# Substitutions in a nanobody against a Clostridium ATP cone domain

The target was an ATP cone domain from Clostridium.

Target sequence: MKEKRGRVHMRVVKRNGKFEDFQIQKLERSIKNSASDINIVFNNSDIKLLCNEIMKELSVACKDNDLTSSYEIVGVTLSVLKNNNFGKVINSYLGI

Starting nanobody, numbered sequentially along the chain: QVQLQESGGGLVQPGGSLRLSCAASGFTFSSYGMSWVRQAPGEGREWVSDIIPSGSSTFYADSVKGRFTIARDNVKNTLYLLMDSLKSDDTAVYYCARWDFEDDDGYKPGLHWGQGTQVTVSS

Co-folded model of the target and the binder:
């Protein structure tokens, strides 16, 4: 019951101190676009698995409260991408 | 003016250790996430490690996890990379970079780069 409402319950503190709801679909789009920029196409199942792993890692990091930051989201994303052998996508995602 | 200056590189034998430093000026260092990125000769750049503004969360590429430690001193405005158990594959120019979140579309940073410091692991 409460899991449906808490699916995107995590909040993000921005650099300016303002809070907003974390939107996994924005991160998914950024990863897909970064891959597309270097002619790498994720199939839908691979991108969903990556995003699920990212959400799992973020949930573990935020276990004391439902708060994360843009910096923590990026750090987890890079770690997950590297661990799954998508190093070239990391470079595009960071603009390196 | 934002400035990032790396130092501490050099020639070291396999299995050795080095500590890289990145002195930051021209911005509020404690408000920004930071990265180490490296580039081996003739290769593209490779992400190595990240640290959030407070220093409480750190992230590593699998290739360096357990061997490298990222840290920051927000009083001295300095980023560090402690490198242990160095291998020949670690030979690269190491850059520190500051994260800029000016992108409203998603959690994708821009980077402001330092000048780099050379690390050479060779017997």
């Amino acid at each position: 019951m409460k899991e449906k409402r808490g699916r995107v319950h995590m909040r993000v503190v921005k650099r300016n101190g303002k809070f907003e709801d974390f939107q996994i679909q924005k991160l998914e789009r950024s990863i897909k676009n970064s891959a597309s920029d270097i002619n790498i196409v994720f199939n839908n199942s691979d991108i969903k698995l990556l995003c699920n792993e990212i959400m799992k890692e973020l949930s573990v990091a935020c276990k004391d409260n439902d708060l994360t930051s843009s910096y923590e989201i990026v750090g987890v994303t890079l770690s997950v991408l590297k661990n799954n052998n998508f190093g070239k996508v990391i470079n595009s995602y960071l603009g390196i | 003016q934002v400035q990032l200056q790396e130092s501490g590189g050099g020639l070291v034998q396999p299995g050795g250790s080095l500590r890289l430093s990145c002195a930051a000026s021209g911005f509020t260092f404690s408000s920004y996430g930071m990265s180490w990125v490296r580039q081996a000769p003739g290769e593209g750049r490779e992400w190595v490690s990240d640290i959030i503004p407070s220093g409480s969360s750190t992230f590593y590429a699998d290739s360096v996890k357990g061997r490298f430690t990222i840290a920051r001193d927000n009083v001295k405005n300095t980023l560090y990379l402690l490198m242990d158990s160095l291998k020949s594959d670690d030979t690269a120019v190491y850059y520190c970079a500051r994260w800029d979140f000016e992108d409203d579309d998603g959690y994708k940073p821009g980077l402001h780069w330092g000048q780099g410091t050379q690390v050479t692991v060779s017997s």

All structures and binding effects described here were predicted by computation, not measured.

## 1. Y32→R and F101→Y

Binder Y32, in CDR1, lay against target R15 and hydrogen-bonded to it, while F101, in CDR3, touched target S70, Y71 and V74. The mutant was expected to be a much weaker binder. It could not be placed reliably on the target. Repulsion between the new arginine and target R15 was plausible, but neither substitution was isolated.

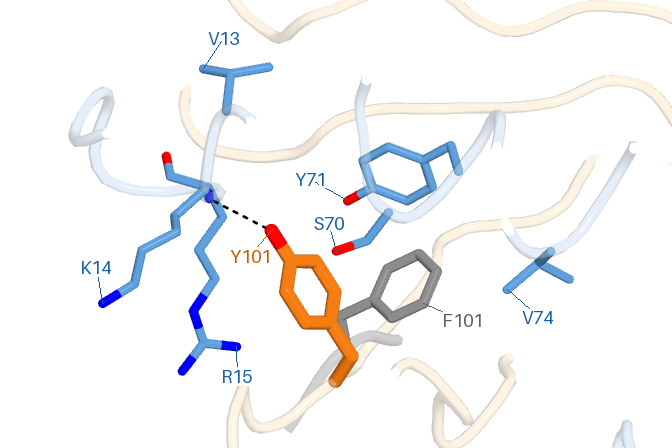
F101→Y near target R15, S70, Y71 and V74, with the old side chain gray, the new one orange and target residues blue. These views use one predicted model apiece and draw its polar contacts as dashes; the text follows the consensus of the predictions, so the two can differ.

## 2. Y107→F

In CDR3, Y107 sat among hydrophobic target residues V12, F22, L27 and I73, hydrogen-bonding to the target's Q23 backbone. Removing its hydroxyl was expected to give a stronger binder, and this mutant became the parent sequence. F107 lost that bond but kept the hydrophobic contacts and a backbone hydrogen bond to target Y93, and also touched target S70. The pocket probably preferred a wholly nonpolar ring.

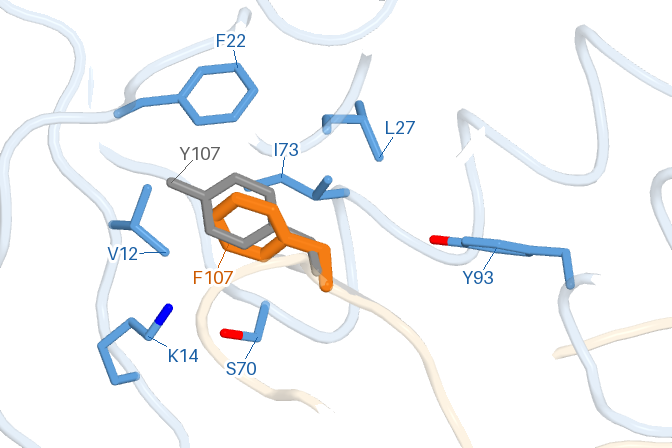
Y107→F among target V12, F22, L27 and I73.

## 3. D104→H

D104, in CDR3, hydrogen-bonded to target S70 and met target K14 through packing and a backbone hydrogen bond. With histidine, the nanobody was expected to be a weaker binder. H104 made no lasting contact, suggesting that the small, acidic aspartate better suited this polar spot.

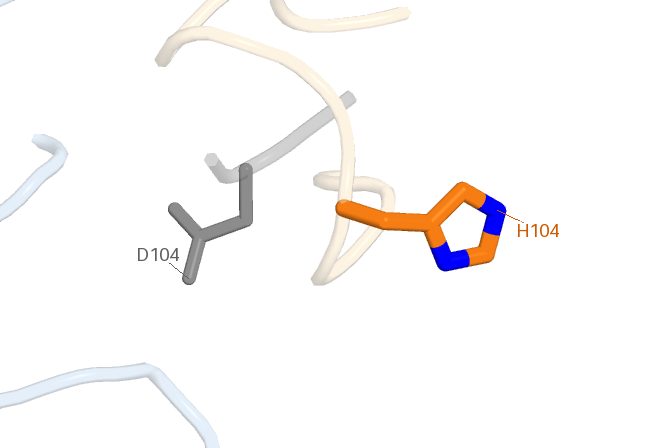
D104→H, with the earlier binder superimposed on the new pose.

## 4. K108→Y

K108, in CDR3, rested on target Y93 and hydrogen-bonded to its backbone. A much weaker binder was expected. Tyrosine kept the packing without the bond, and binder W47 and A61 lost contact with target K82. Added bulk or lost charge may have been responsible.

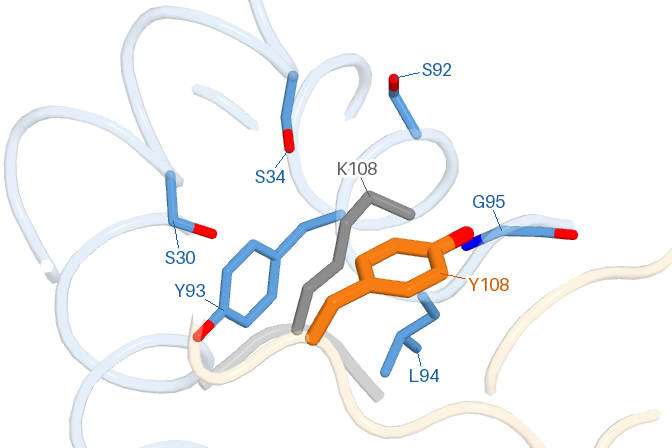
K108→Y near target S30, S34 and Y93.

## 5. K108→M

The same lysine, bonded to target Y93, became methionine, similarly long but uncharged. This mutant was expected to be a weaker binder. M108 had no persistent target contact, so a flexible chain apparently could not stand in for the charged amine.

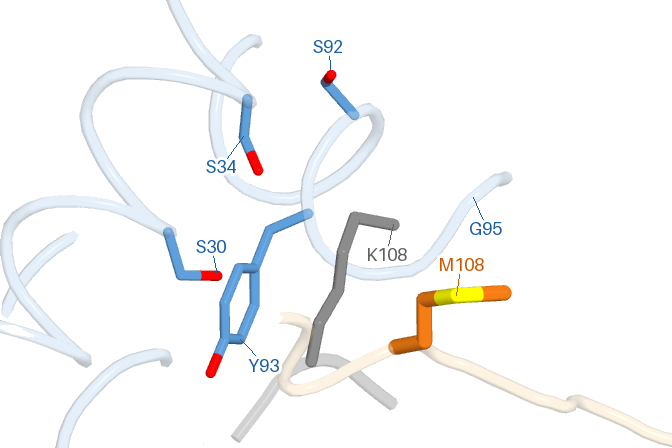
K108→M near target S34, S92 and Y93.

## 6. F59→L and F107→V

F59, in CDR2, touched target E72, G75 and V76, while binder F107 filled the hydrophobic pocket. The mutant was expected to bind about as well as the parent sequence, which was retained. L59 moved to target L78, S79 and K82, whereas V107 reached only target K26. A gain at one site may have offset a loss at the other.

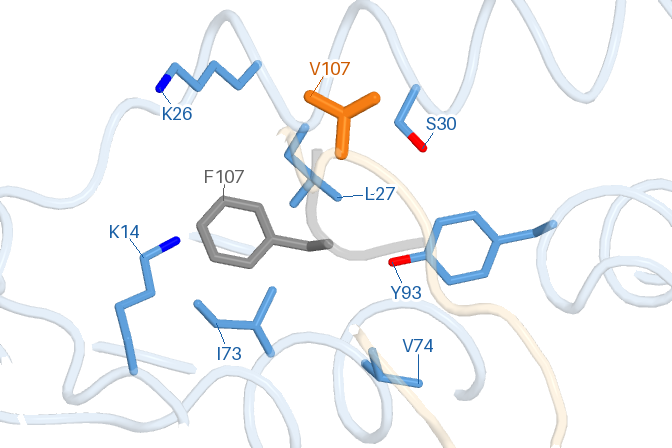
F107→V near target K26, L27 and I73.

## 7. F59→L and F101→Y

Binder F59, on target E72, G75 and V76, was changed together with binder F101, on target R15, S70, Y71 and V74. Expected to be a stronger binder, this mutant became the parent sequence. L59 again met target L78, S79 and K82, and Y101 kept target S70 and Y71.

In the framework, D62 replaced E46 as the salt-bridge partner of target K82, V37 reached target I96, and W47 gained a backbone hydrogen bond to target N91. Better framework seating may have helped, though this pair alone could not apportion the credit.

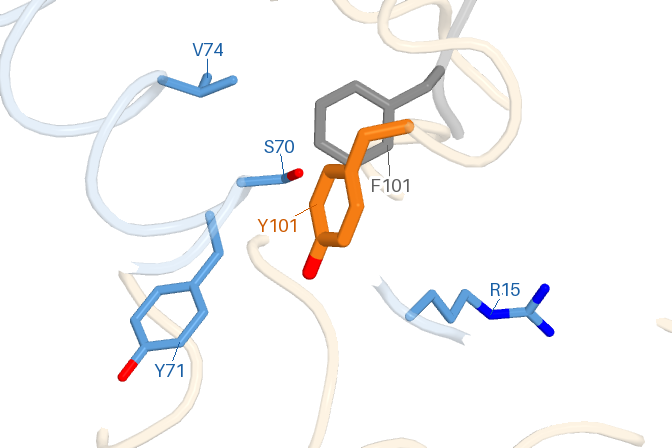
F101→Y beside target R15, S70, Y71 and V74.

## 8. I52→L

I52, in CDR2, had no stable target contact in the parent sequence. The leucine mutant was expected to be a stronger binder and was carried forward. L52 only grazed target Y71, E72 and G75, and binder K65 approached the like-charged target K82. These contacts did not explain the gain.

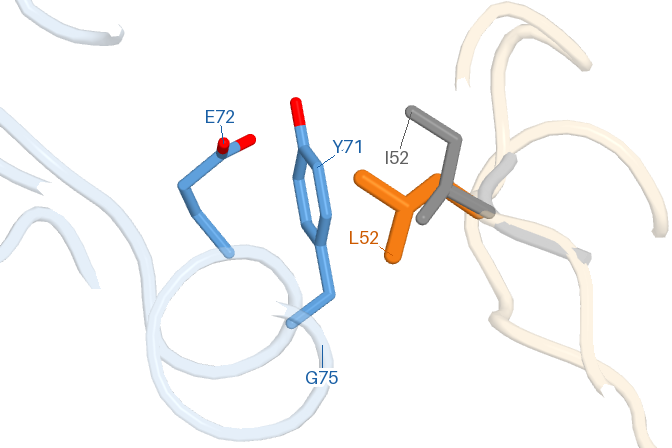
I52→L near target Y71, E72 and G75.

## 9. L59→F

Binder L59, lying against target L78, S79 and K82, reverted to phenylalanine. The result was expected to be a much weaker binder. The nanobody shifted, placing F59 on target E72 and G75 and losing the framework contacts gained by V37, W47 and D62. This single substitution suggested that the smaller leucine permitted the better seating.

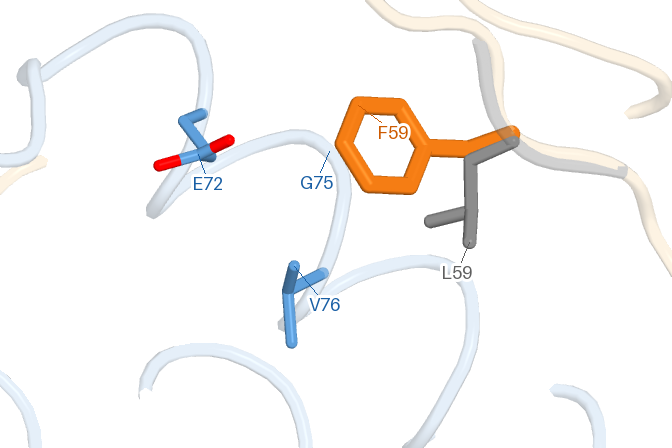
L59→F near target E72, G75 and V76, with the earlier binder superimposed on the new pose.

## 10. L59→F and F107→Y

Two binder residues reverted together: L59, on target L78, S79 and K82, and F107, in the hydrophobic pocket. The expectation was a much weaker binder. No dependable arrangement emerged, although each restored residue had also been disfavored separately.

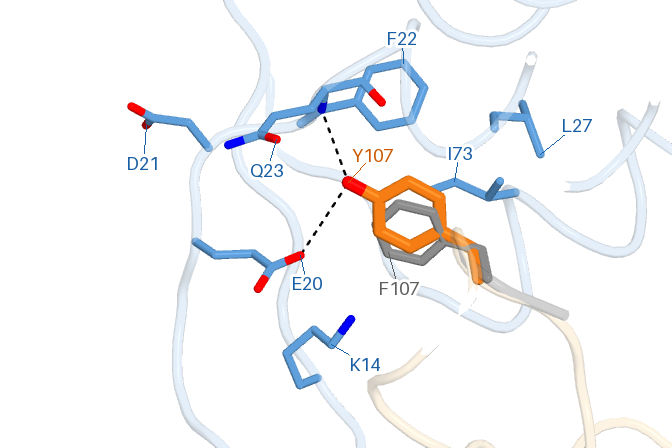
F107→Y near target F22, Q23, L27 and I73.

## 11. Y32→H and F107→L

Binder Y32 held target R15, and binder F107 touched target V12, F22, L27 and I73. Replacing both was expected to make a much weaker binder. H32 lost its hold, L107 no longer reached target V12, and binder G106 lost a backbone hydrogen bond to target S30. Either substitution could have been costly.

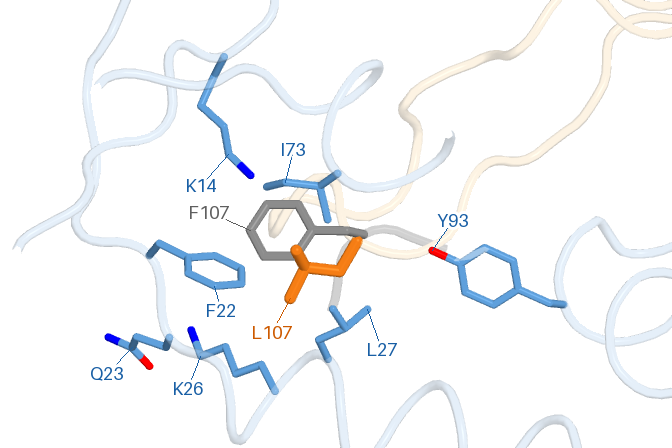
F107→L among target F22, K26, L27 and I73.

## 12. D105→E

D105, in CDR3, only brushed target K26. With the longer acid, the nanobody was expected to be a weaker binder. E105 skimmed target K26 and S30, while binder Y32 and W99 gained contacts with target Y71. Nothing here clearly accounted for the decline.

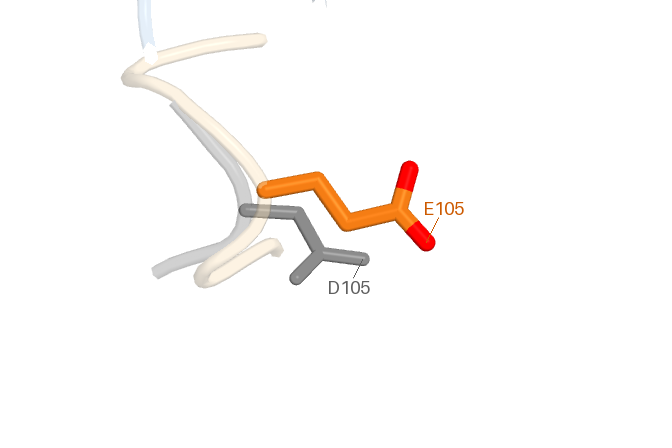
The binder's D105→E substitution in close-up.

## 13. F107→M

Binder F107, nestled against target V12, F22, L27 and I73, became methionine. This mutant was expected to be a much weaker binder. M107 touched target F22, K26 and L27 but missed V12 and I73, and binder G106 lost its bond to target S30. Filling the pocket seemed to require a broad, rigid ring as well as hydrophobicity.

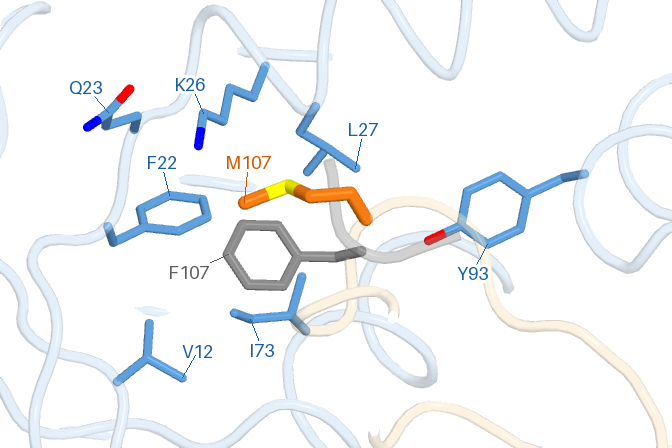
F107→M among target V12, F22, L27 and I73.

## 14. W99→I and F107→Y

W99, in CDR3, covered target V74, G75 and L78, while binder F107 occupied its pocket. Together, the substitutions were expected to yield a much weaker binder. I99 touched target Y71 instead, Y107 regained the bond to the target's Q23 backbone, and binder Y32 lost its bond to target R15. Reduced helix coverage and hydroxyl burial may both have contributed.

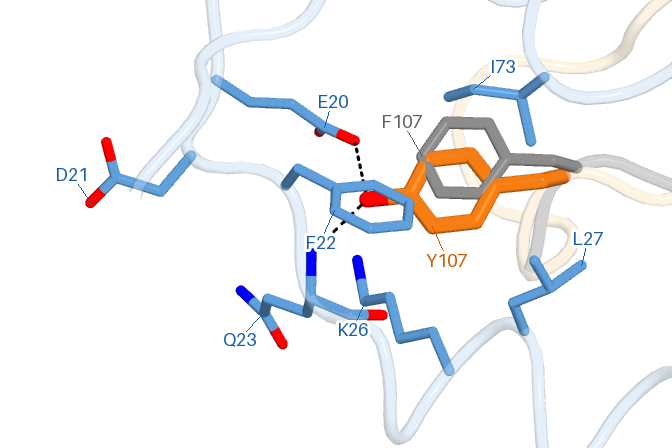
F107→Y beside target F22, Q23, K26 and L27.

## 15. W99→I and Y101→F

Binder W99, on target V74, G75 and L78, was replaced along with binder Y101, on target S70 and Y71. Expected binding was essentially unchanged, and the parent sequence stayed. I99 met target Y71 through packing and a backbone hydrogen bond, and F101 spread across target R15, S70, Y71 and V74. These contacts may have compensated for the missing tryptophan.

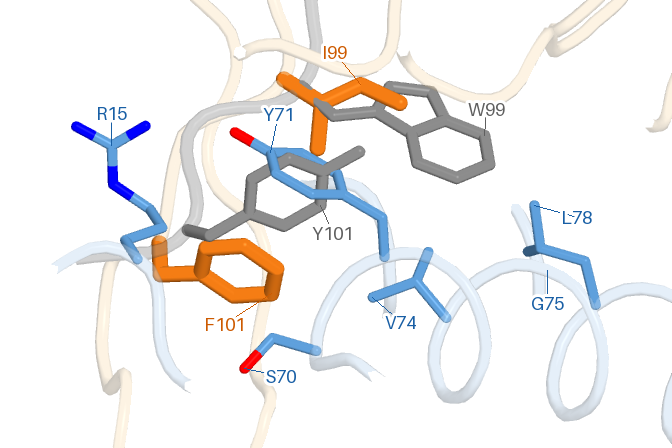
W99→I and Y101→F near target R15, Y71, V74 and L78.

## 16. W99→I

Binder W99, spanning target V74, G75 and L78, was now replaced alone. The mutant was expected to be a weaker binder. I99 scarcely reached target V74, probably being too small to cover the helix. By comparison, Y101→F appeared to have offset this loss in the previous mutant.

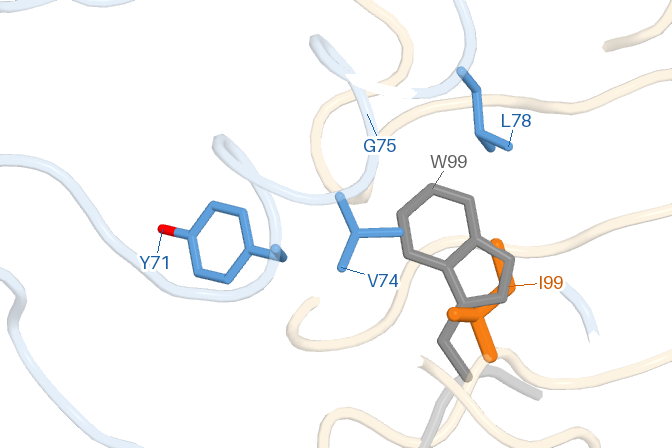
W99→I facing target Y71, V74, G75 and L78.

## 17. Y101→R and P109→Q

In CDR3, Y101 touched target S70 and Y71, and P109 touched target V74 and Y93. This pair was expected to produce a much weaker binder. Its position on the target was too uncertain to assign contacts. A positive charge near target R15, or the loss of proline's rigidity, might have been responsible.

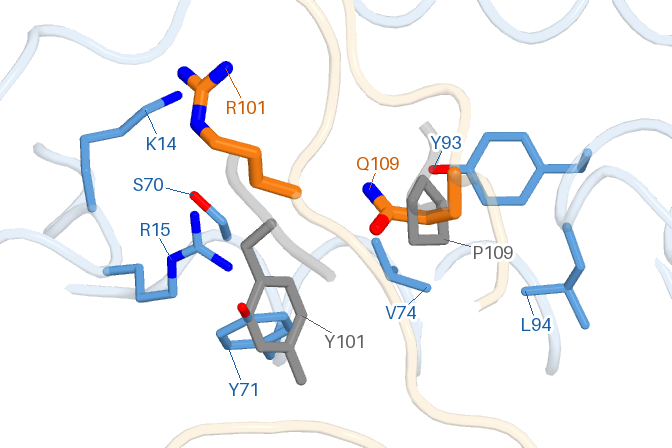
Y101→R and P109→Q near target R15, Y71, V74 and Y93.

## 18. K108→N

In the current parent sequence, binder K108 simply leaned on target Y93. Asparagine was expected to make a weaker binder, even though it added hydrogen bonds to target S30, S34 and the Y93 backbone. Binder G106 lost its bond to target S30, and binder F107 lost target V12. The new bonds may have displaced the loop, and like the other replacements here, asparagine removed a positive charge.

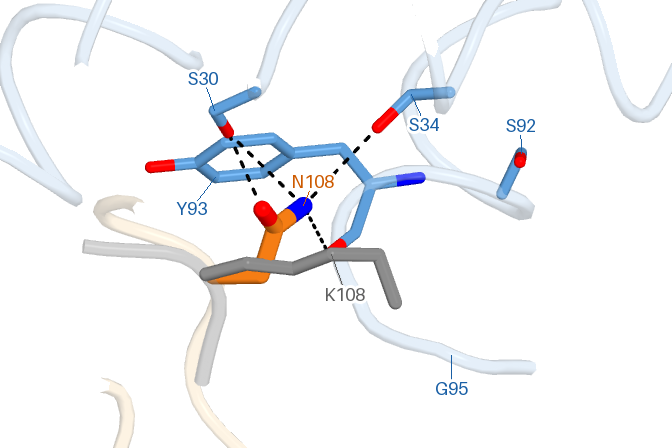
K108→N near target S30, S34 and Y93.

## The final design

The best design carried I52→L, F59→L, F101→Y and Y107→F. It was expected to be a much stronger binder than the starting nanobody, with moderate confidence in its modelled interface.

Final sequence: QVQLQESGGGLVQPGGSLRLSCAASGFTFSSYGMSWVRQAPGEGREWVSDILPSGSSTLYADSVKGRFTIARDNVKNTLYLLMDSLKSDDTAVYYCARWDYEDDDGFKPGLHWGQGTQVTVSS

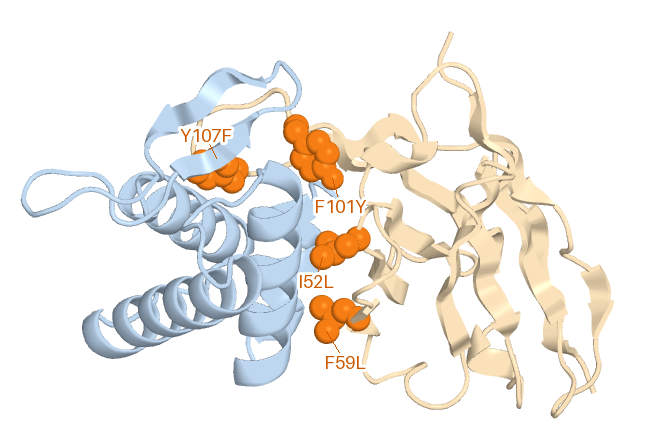
The final complex, with the target pale blue, the binder pale orange and the substituted side chains as orange spheres.

## What this target wanted

The predictions favored phenylalanine at binder position 107, filling the pocket of target V12, F22, L27 and I73, and leucine at 59, against target L78, S79 and K82. Leucine was also preferred at binder position 52, for unclear reasons. Binder W99 and an aromatic residue at 101 covered the target helix from S70 to L78, although tyrosine's advantage over phenylalanine was never isolated.

Among polar CDR3 residues, the predictions favored keeping D104, D105 and K108. Binder Y32 and E102 engaged target R15, binder D62 paired with target K82, and framework V37, W47 and W113 covered the target's hydrophobic C-terminal end, but none of these was changed alone.

The predictions argued against a hydroxyl or flexible chain at binder position 107, phenylalanine at 59, shrinking W99 alone, and uncharged replacements for K108. Extra hydrogen bonds at 107 or 108 did not improve predicted binding.